# Fitting an antibody Fv to a basic helical surface of ribosomal protein bS20

A surface crowded with arginine and lysine poses a chemical problem: its charges are comfortable in water, and a binder that covers them must replace the hydration they lose. The site considered here, on small ribosomal subunit protein bS20 from a Gemmatimonadota bacterium, mixed such residues with neutral polar groups and a hydrophobic patch, mostly on helices. All structures and binding outcomes here were model predictions, and experiments might show otherwise.

Target sequence: MPQIKSAKKRQRQTESRTLRNKEHRSQLRSAIKKVRGAATKDEATAALKQAEVLIDRAAGKNLIHRNAANRQKSRLHKAVTNKA

Starting antibody Fv: VH: EVKLVESGGGLVQPGGSLRLSCATSGFTFSNADMAWVRQPPGKALEWLAFIGPYSSGGTTDYSASVKGRFTISRDNSQSILYLQMNTLRAEDSATYYCAREGNDDDGLAYWGQGTLVTVSA VL: QVLMTQTPLSLPVSLGDQASISCRSSQSLLKYEFFITFEWYLQKPGQSPKLLIYKISNRASGVPDRFSGSGSGTDFTLKISRVEAEDLGVYYCFQSTLSTDTFGGGTKLEIK

Here is the predicted structure of the unmutated complex.
């Protein structure tokens, strides 16, 4: 099998993607927590914009399914709208 | 006080069409995620479709069993959810429920009483 | 499509017994742990379904603490610590975490 070098390259690329994906998930989790934990509607609204960007980015990278991403954006918007 | 009332069910021939309505009150309909779920007599619940608020992009999604034949829609001015059902088949015979998601990822927290659709020749 | 498999299909019990109902998804839900939308519903005879548990383990408003949910990944469980007559009916699990929403096939809780 003349692909021993190719297999090592694929392994390094997979490990790098796994690390970047973990970082994206951590950023996304933090952004969602910021929206839901905001004390006021104004704070939640500001945080929502960033969370939506990260959700859309994650869907574009296939880290989450597009329907799941759309569903989560809808749920976050509803959470913000219902804050006092 | 949240109220969901389905209507528009009835007897229809295969290949026919029906439009179901879900009249809503007791909440701000324009901000709600809404769904349709059906249950054939004596059988399990089957999720069919959802529609999100227009402020979140108005996204829809469908189960494979109805995609291309059924269309979920909403009229925010009247606070009514719709299901347009085309190309009906005997397998579509069921009680159809309107449901609303809760405000904080609470699942399908509110359900209507259902409307019966019977598809037979 | 995500398949949700419930066991058992029928669960005969005596009042006061503990009951346990399992739901297995064909795909892991762990990937989206911060989005988890997994619920249990009860449908009593002649009634519409009613939300019992959301986000795996949170009881909906008005649900007694004898109901508890647990699980992760592919395996989820609903437990009823002491079954009462009002608990009888069909239980459904539901996921809306993955690309399409899916109910389980149901578990009928009935008197032995």
């Amino acid at each position: 099998m003349p692909q021993i070098k190719s297999a090592k390259k694929r392994q390094r690329q997979t490990e790098s993607r796994t690390l970047r994906n973990k970082e994206h998930r951590s950023q996304l989790r933090s952004a969602i927590k910021k929206v839901r934990g905001a004390a006021t509607k104004d704070e939640a609204t500001a945080a929502l914009k960033q969370a939506e960007v990260l959700i859309d980015r994650a869907a574009g990278k296939n880290l989450i399914h597009r329907n799941a991403a759309n569903r989560q954006k809808s749920r976050l918007h509803k959470a913000v709208t219902n804050k006092a | 006080e949240v109220k969901l009332v389905e209507s528009g069910g009835g007897l229809v021939q295969p290949g026919g069409s029906l439009r179901l309505s879900c009249a809503t009150s007791g909440f701000t309909f324009s901000n709600a995620d809404m769904a349709w779920v059906r249950q054939p007599p004596g059988k399990a619940l089957e999720w069919l479709a959802f529609i999100g608020p227009y402020s979140s992009g108005g996204t829809t999604d469908y189960s494979a069993s109805v995609k291309g034949r059924f269309t979920i829609s909403r009229d925010n001015s009247q606070s009514i959810l719709y299901l347009q059902m085309n190309t009906l088949r005997a397998e579509d015979s069921a009680t159809y429920y309107c449901a609303r998601e809760g405000n904080d990822d609470d699942g399908l927290a509110y359900w209507g009483q259902g409307t019966l659709v019977t598809v037979s020749a | 499509q995500v398949l949700m498999t419930q066991t058992p299909l029928s669960l005969p019990v005596s009042l006061g017994d503990q009951a346990s109902i399992s739901c297995r998804s064909s795909q892991s839900l762990l990937k989206y742990e911060f989005f988890i939308t997994f619920e249990w519903y009860l449908q009593k005879p002649g009634q519409s379904p009613k939300l019992l548990i959301y986000k795996i383990s949170n009881r909906a408003s008005g649900v007694p603490d004898r109901f508890s949910g647990s699980g992760s990944g592919t395996d989820f469980t609903l437990k009823i610590s002491r079954v009462e007559a009002e608990d009888l009916g069909v239980y459904y699990c539901f996921q809306s975490t993955l690309s399409t929403d899916t109910f389980g096939g149901g578990t009928k809780l009935e008197i032995k």

Numbering is sequential along each chain and follows no antibody scheme. In the starting design, the heavy chain lay along the target from Asn67 to Asn82, while the first light-chain loop covered target Leu28, Ile32 and Ile64. Each candidate made one replacement in the best design so far.

## Light Ser99 to Asp

Light Ser99, in CDR-L3, rested against target His65. With Asp there, predicted binding was about the same, and the starting design stayed. Asp added a hydrogen bond to the histidine and light Phe35 reached target Ile55, but light Thr37 lost target Arg75, so gains and losses may have cancelled.

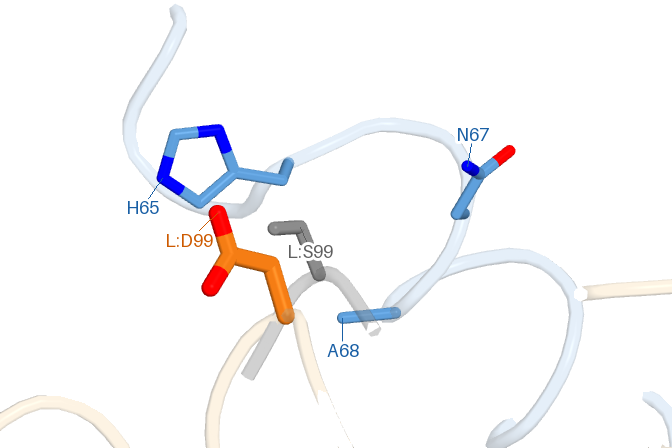
Light Ser99 to Asp, with the old side chain gray, the new one orange, and target His65, Asn67 and Ala68 blue. The close-ups each come from a single predicted structure, whose polar contacts are dashed; the description keeps to bonds found in a majority of the models.

## Heavy Gly102 to Tyr

Heavy Gly102, in CDR-H3, hydrogen-bonded through its backbone to target Lys78. The Tyr candidate was predicted to bind worse and was dropped. Its placement was too uncertain to interpret, though the loop may need glycine's small size or backbone freedom.

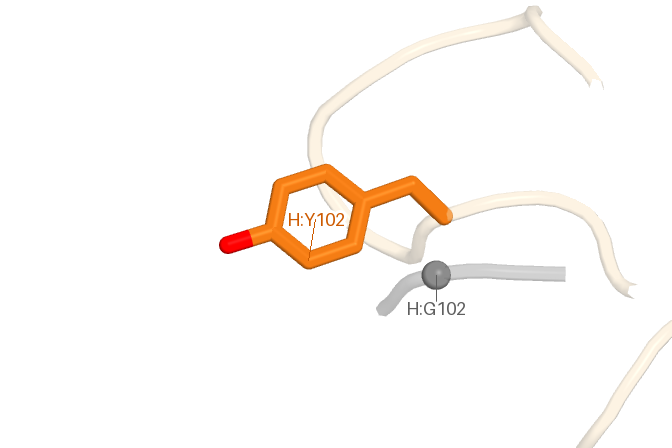
Heavy Gly102 to Tyr, with no target residue near enough to draw.

## Light Ser96 to Tyr

In CDR-L3, light Ser96 formed a hydrogen bond with target Arg75. Tyr made no clear difference to predicted binding, so Ser remained. The new side chain lay against target Arg71 and bonded to the backbone of target Asn67, apparently an even trade for the original bond.

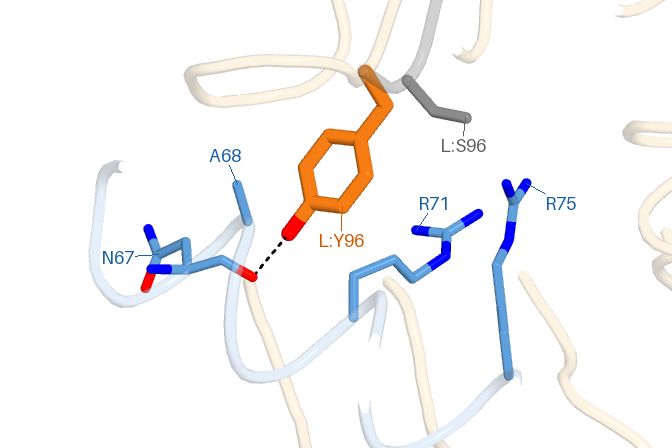
Light Ser96 to Tyr, beside target Asn67, Ala68, Arg71 and Arg75.

## Heavy Pro53 to Leu

Heavy Pro53, in CDR-H2, only grazed target Ser74. The Leu candidate was predicted to bind better and became the best design so far.

Leu packed against target Lys78, and its backbone hydrogen-bonded to target Ser74. Elsewhere, heavy Ser56 gained a hydrogen bond to that serine, heavy Asn31 a backbone bond to target Asn82, and heavy Asp106 a salt bridge to target Arg36, although light Thr37 lost its packing against target Arg75. Proline restricts the backbone and lacks an amide hydrogen, so replacing it may have let the loop settle against the helix.

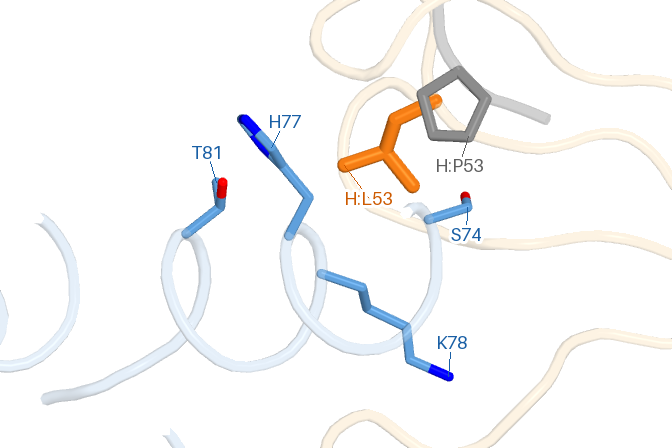
Heavy Pro53 to Leu, with target Ser74, His77, Lys78 and Thr81.

## Heavy Thr59 to Gln

Heavy Thr59, also in CDR-H2, sat against target Asn70. Predicted binding worsened with Gln, and Thr was retained. Gln kept that contact and heavy Asn31 gained a hydrogen bond to target Asn82, but heavy Asp106 lost its packing against target Arg75 and its salt bridge to target Lys78. The cost may therefore have been indirect.

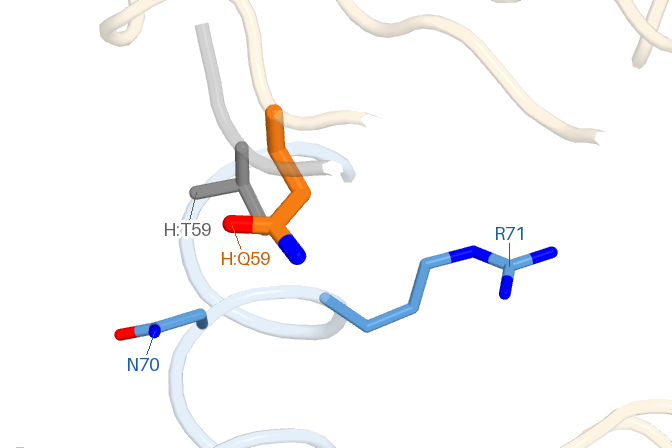
Heavy Thr59 to Gln, near target Asn70 and Arg71.

## Heavy Asn31 to Gln

Heavy Asn31, in CDR-H1, touched target Thr81 and made a backbone hydrogen bond to target Asn82. With Gln, the Fv was predicted to bind far worse, and the replacement was discarded. No reliable arrangement emerged to explain this. Since Gln keeps the amide and adds a methylene, length was a plausible cause.

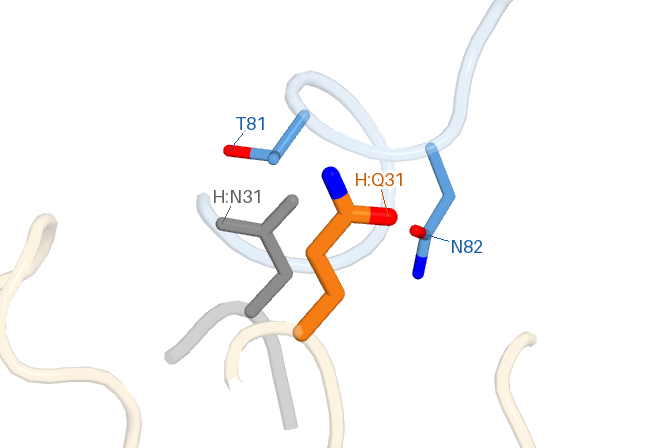
Heavy Asn31 to Gln, with target Thr81 and Asn82.

## Heavy Asp33 to Trp

Heavy Asp33, in CDR-H1, hydrogen-bonded to target Ser74 and formed a salt bridge with target Lys78, packing against both. The Trp candidate was predicted to bind far worse and was set aside. It could not be positioned with confidence, but the bulky indole probably did not fit this close polar contact.

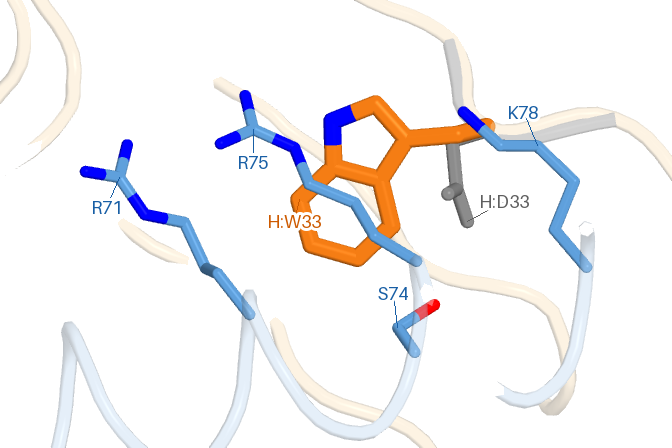
Heavy Asp33 to Trp, overlaid on the earlier design's pose, with target Arg71, Ser74, Arg75 and Lys78.

## Heavy Asp33 to Asn

The same heavy Asp33, still engaged with target Ser74 and Lys78, was next changed to Asn. This candidate was predicted to bind far better and became the best design so far.

Asn gave up the salt bridge but preserved the hydrogen bond to the serine and the packing against the lysine. Heavy Glu101 also settled against target Arg75, and light Tyr32 bonded to the backbone of target His65. A carboxylate is costly to remove from water, and the salt bridge may not have repaid that cost. Together with the Trp result, this suggested a preference for a compact, neutral polar group.

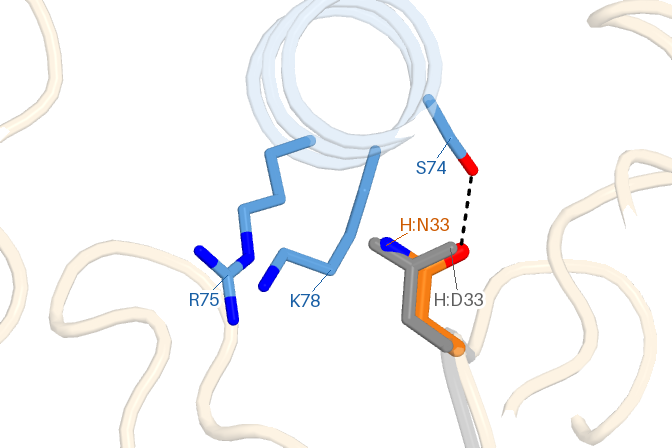
Heavy Asp33 to Asn, beside target Ser74, Arg75 and Lys78.

## Heavy Asp105 to Asn

Heavy Asp105, in CDR-H3, had initially contacted target Arg36 and Arg75 but by now had no consistent partner. Asn left predicted binding essentially unchanged and was not kept. Its backbone bonded to target Lys78 while heavy Asn33 lost contact with that lysine, possibly offsetting the gain.

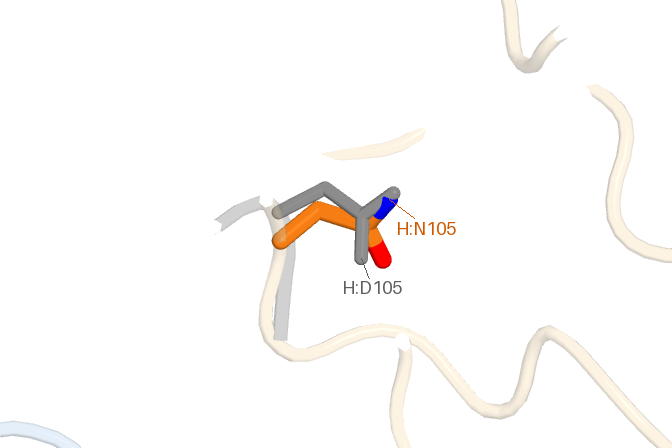
Heavy Asp105 to Asn, with no target residue within drawing range.

## Heavy Asn103 to His

Nearby in CDR-H3, heavy Asn103 lay against target Asn82 and hydrogen-bonded to it. The His candidate was predicted to bind about equally well, so Asn stayed. His held the same partner through packing and a backbone bond, which may have sufficed. Light Thr37 regained packing against target Arg75, while heavy Asn31 lost its bond to target Asn82 and heavy Asn33 its contact with target Lys78.

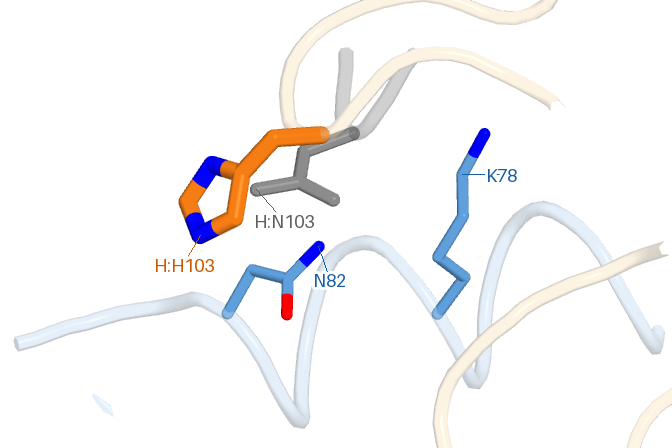
Heavy Asn103 to His, with target Lys78 and Asn82.

## Light Phe35 to Leu

Light Phe35, in CDR-L1, nestled among target Ile32, Ile55, Ile64 and Gln72. Predicted binding held level with Leu, and Phe was retained. Leu reached only target Ile32 and Gln72, adding a backbone bond to the latter. Light Tyr32 traded its bond to target His65 for packing against target Arg25 and Leu63, perhaps compensating for the smaller side chain.

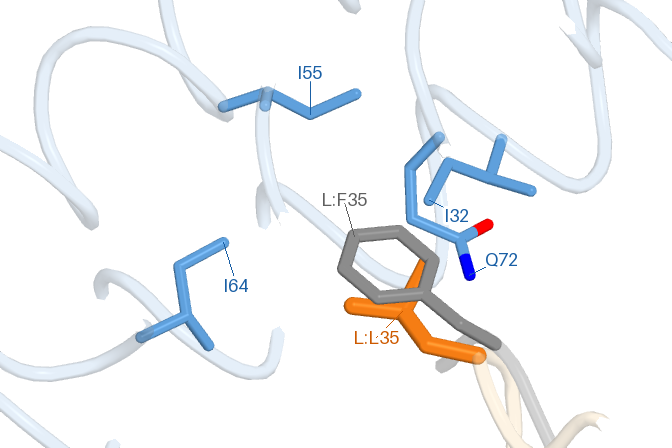
Light Phe35 to Leu, among target Ile32, Ile55, Ile64 and Gln72.

## Light Tyr32 to Glu

In the same loop, light Tyr32 touched target Ile64 and Ala68 and bonded to the backbone of target His65. The Glu candidate was predicted to bind neither better nor worse and was not adopted. Only the isoleucine contact survived, and the contacts did not explain why the losses mattered so little.

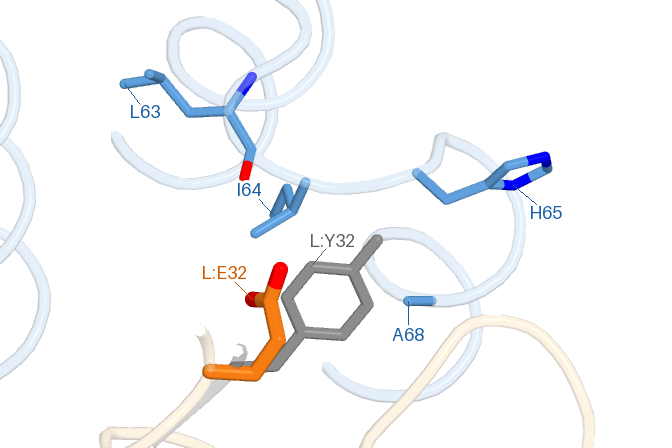
Light Tyr32 to Glu, near target Leu63, Ile64, His65 and Ala68.

## Light Asp101 to Pro

Light Asp101, in CDR-L3, formed a salt bridge with target Arg71. With Pro in its place, the Fv was predicted to bind better, making it the best design so far.

Pro packed against the arginine, which gained hydrogen bonds to the backbones of light Ser96, Leu98 and Ser99. Heavy Asn33 lost its packing against target Lys78. Proline may have stabilized a loop shape that pointed carbonyl oxygens at the guanidinium group, satisfying it without an acid at this position.

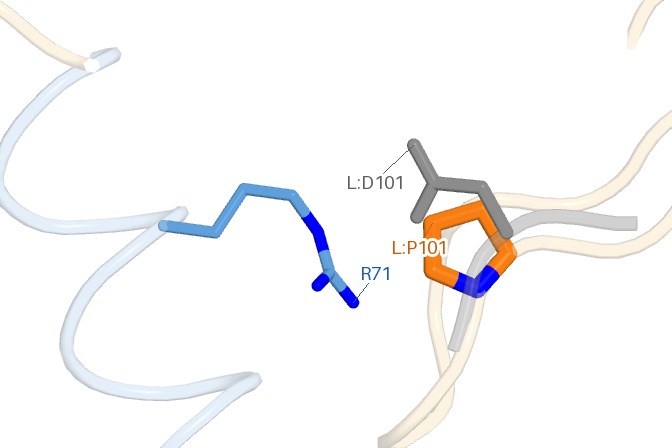
Light Asp101 to Pro, beside target Arg71.

## Light Tyr32 to Phe

Light Tyr32 still contacted target Ile64, Ala68 and the His65 backbone. Phe, which lacks the hydroxyl, gave similar predicted binding and was not carried forward. The ring lay against target Leu63 and Ile64 without the hydrogen bond, and light Thr37 gained packing against target Arg75. As with Glu, that bond appeared dispensable.

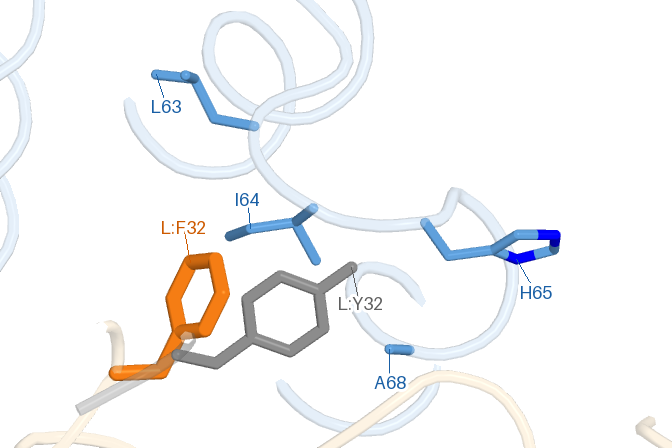
Light Tyr32 to Phe, with target Leu63, Ile64, His65 and Ala68.

## Heavy Asn103 to Asp

Heavy Asn103 had kept its packing and hydrogen bond with target Asn82. Predicted binding was much the same with Asp, so Asn remained. Asp made only a backbone bond to that residue and found no salt bridge, which may be why the added charge brought no benefit.

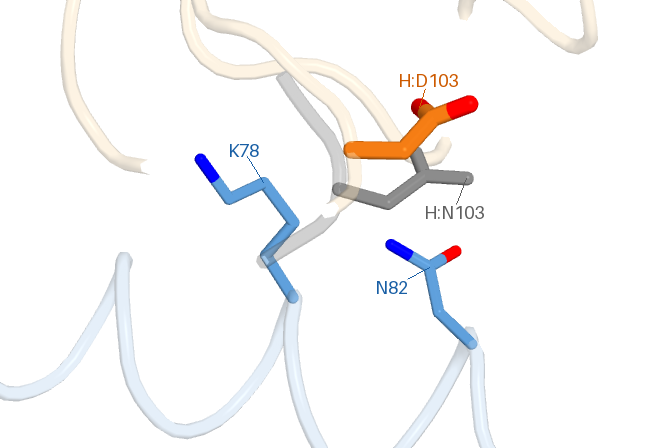
Heavy Asn103 to Asp, near target Lys78 and Asn82.

## Heavy Ser55 to Ala

Heavy Ser55, in CDR-H2, by now only brushed target His77. The Ala candidate was predicted to bind comparably and was not kept. Its contact was equally marginal, suggesting that the hydroxyl had contributed little.

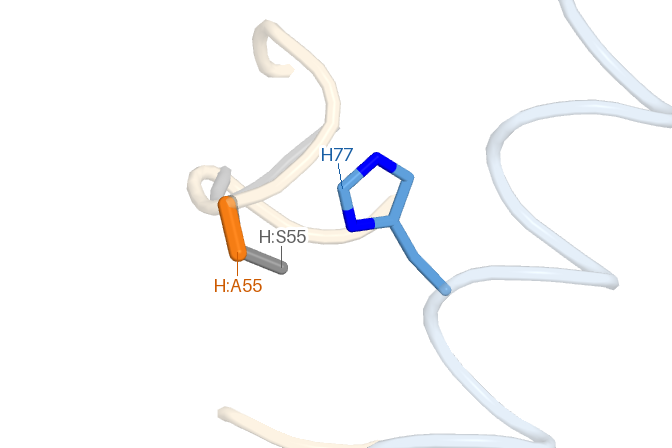
Heavy Ser55 to Ala, beside target His77.

## The final design and what the predictions favored

The best design overall combined heavy Pro53 to Leu, heavy Asp33 to Asn and light Asp101 to Pro. It was predicted to bind far better than the start, with a confidently modelled interface.

Final sequence: VH: EVKLVESGGGLVQPGGSLRLSCATSGFTFSNANMAWVRQPPGKALEWLAFIGLYSSGGTTDYSASVKGRFTISRDNSQSILYLQMNTLRAEDSATYYCAREGNDDDGLAYWGQGTLVTVSA VL: QVLMTQTPLSLPVSLGDQASISCRSSQSLLKYEFFITFEWYLQKPGQSPKLLIYKISNRASGVPDRFSGSGSGTDFTLKISRVEAEDLGVYYCFQSTLSTPTFGGGTKLEIK

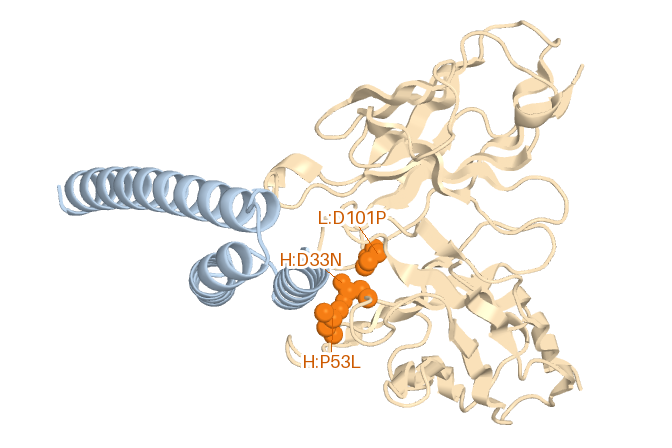
The final complex, with the target pale blue, the binder pale orange and side chains that differ from the start as orange spheres.

Around target Ser74, His77 and Lys78, the predictions favored a compact neutral amide at heavy 33 and leucine's hydrophobic packing at heavy 53. At target Arg71, they favored proline at light 101, accompanied by hydrogen bonds from the loop backbone. Acids still had a place in the modelled interface: heavy Asp61, Glu101 and Asp106 and light Glu33 all formed salt bridges, although none was tested by replacement.

Light Phe34 and Phe35 covered the hydrophobic patch, where Leu also served at light 35. Light 32, 96 and 99 and heavy 55, 103 and 105 tolerated the replacements tried without predicted gain.

The predictions argued against bulky aromatics at heavy 33 and 102 and against the longer Gln at heavy 31 and 59. They also gave no reason to add acids simply because the target is basic: none of the added acids improved predicted binding, whereas well-fitting neutral residues did so even at the expense of a salt bridge.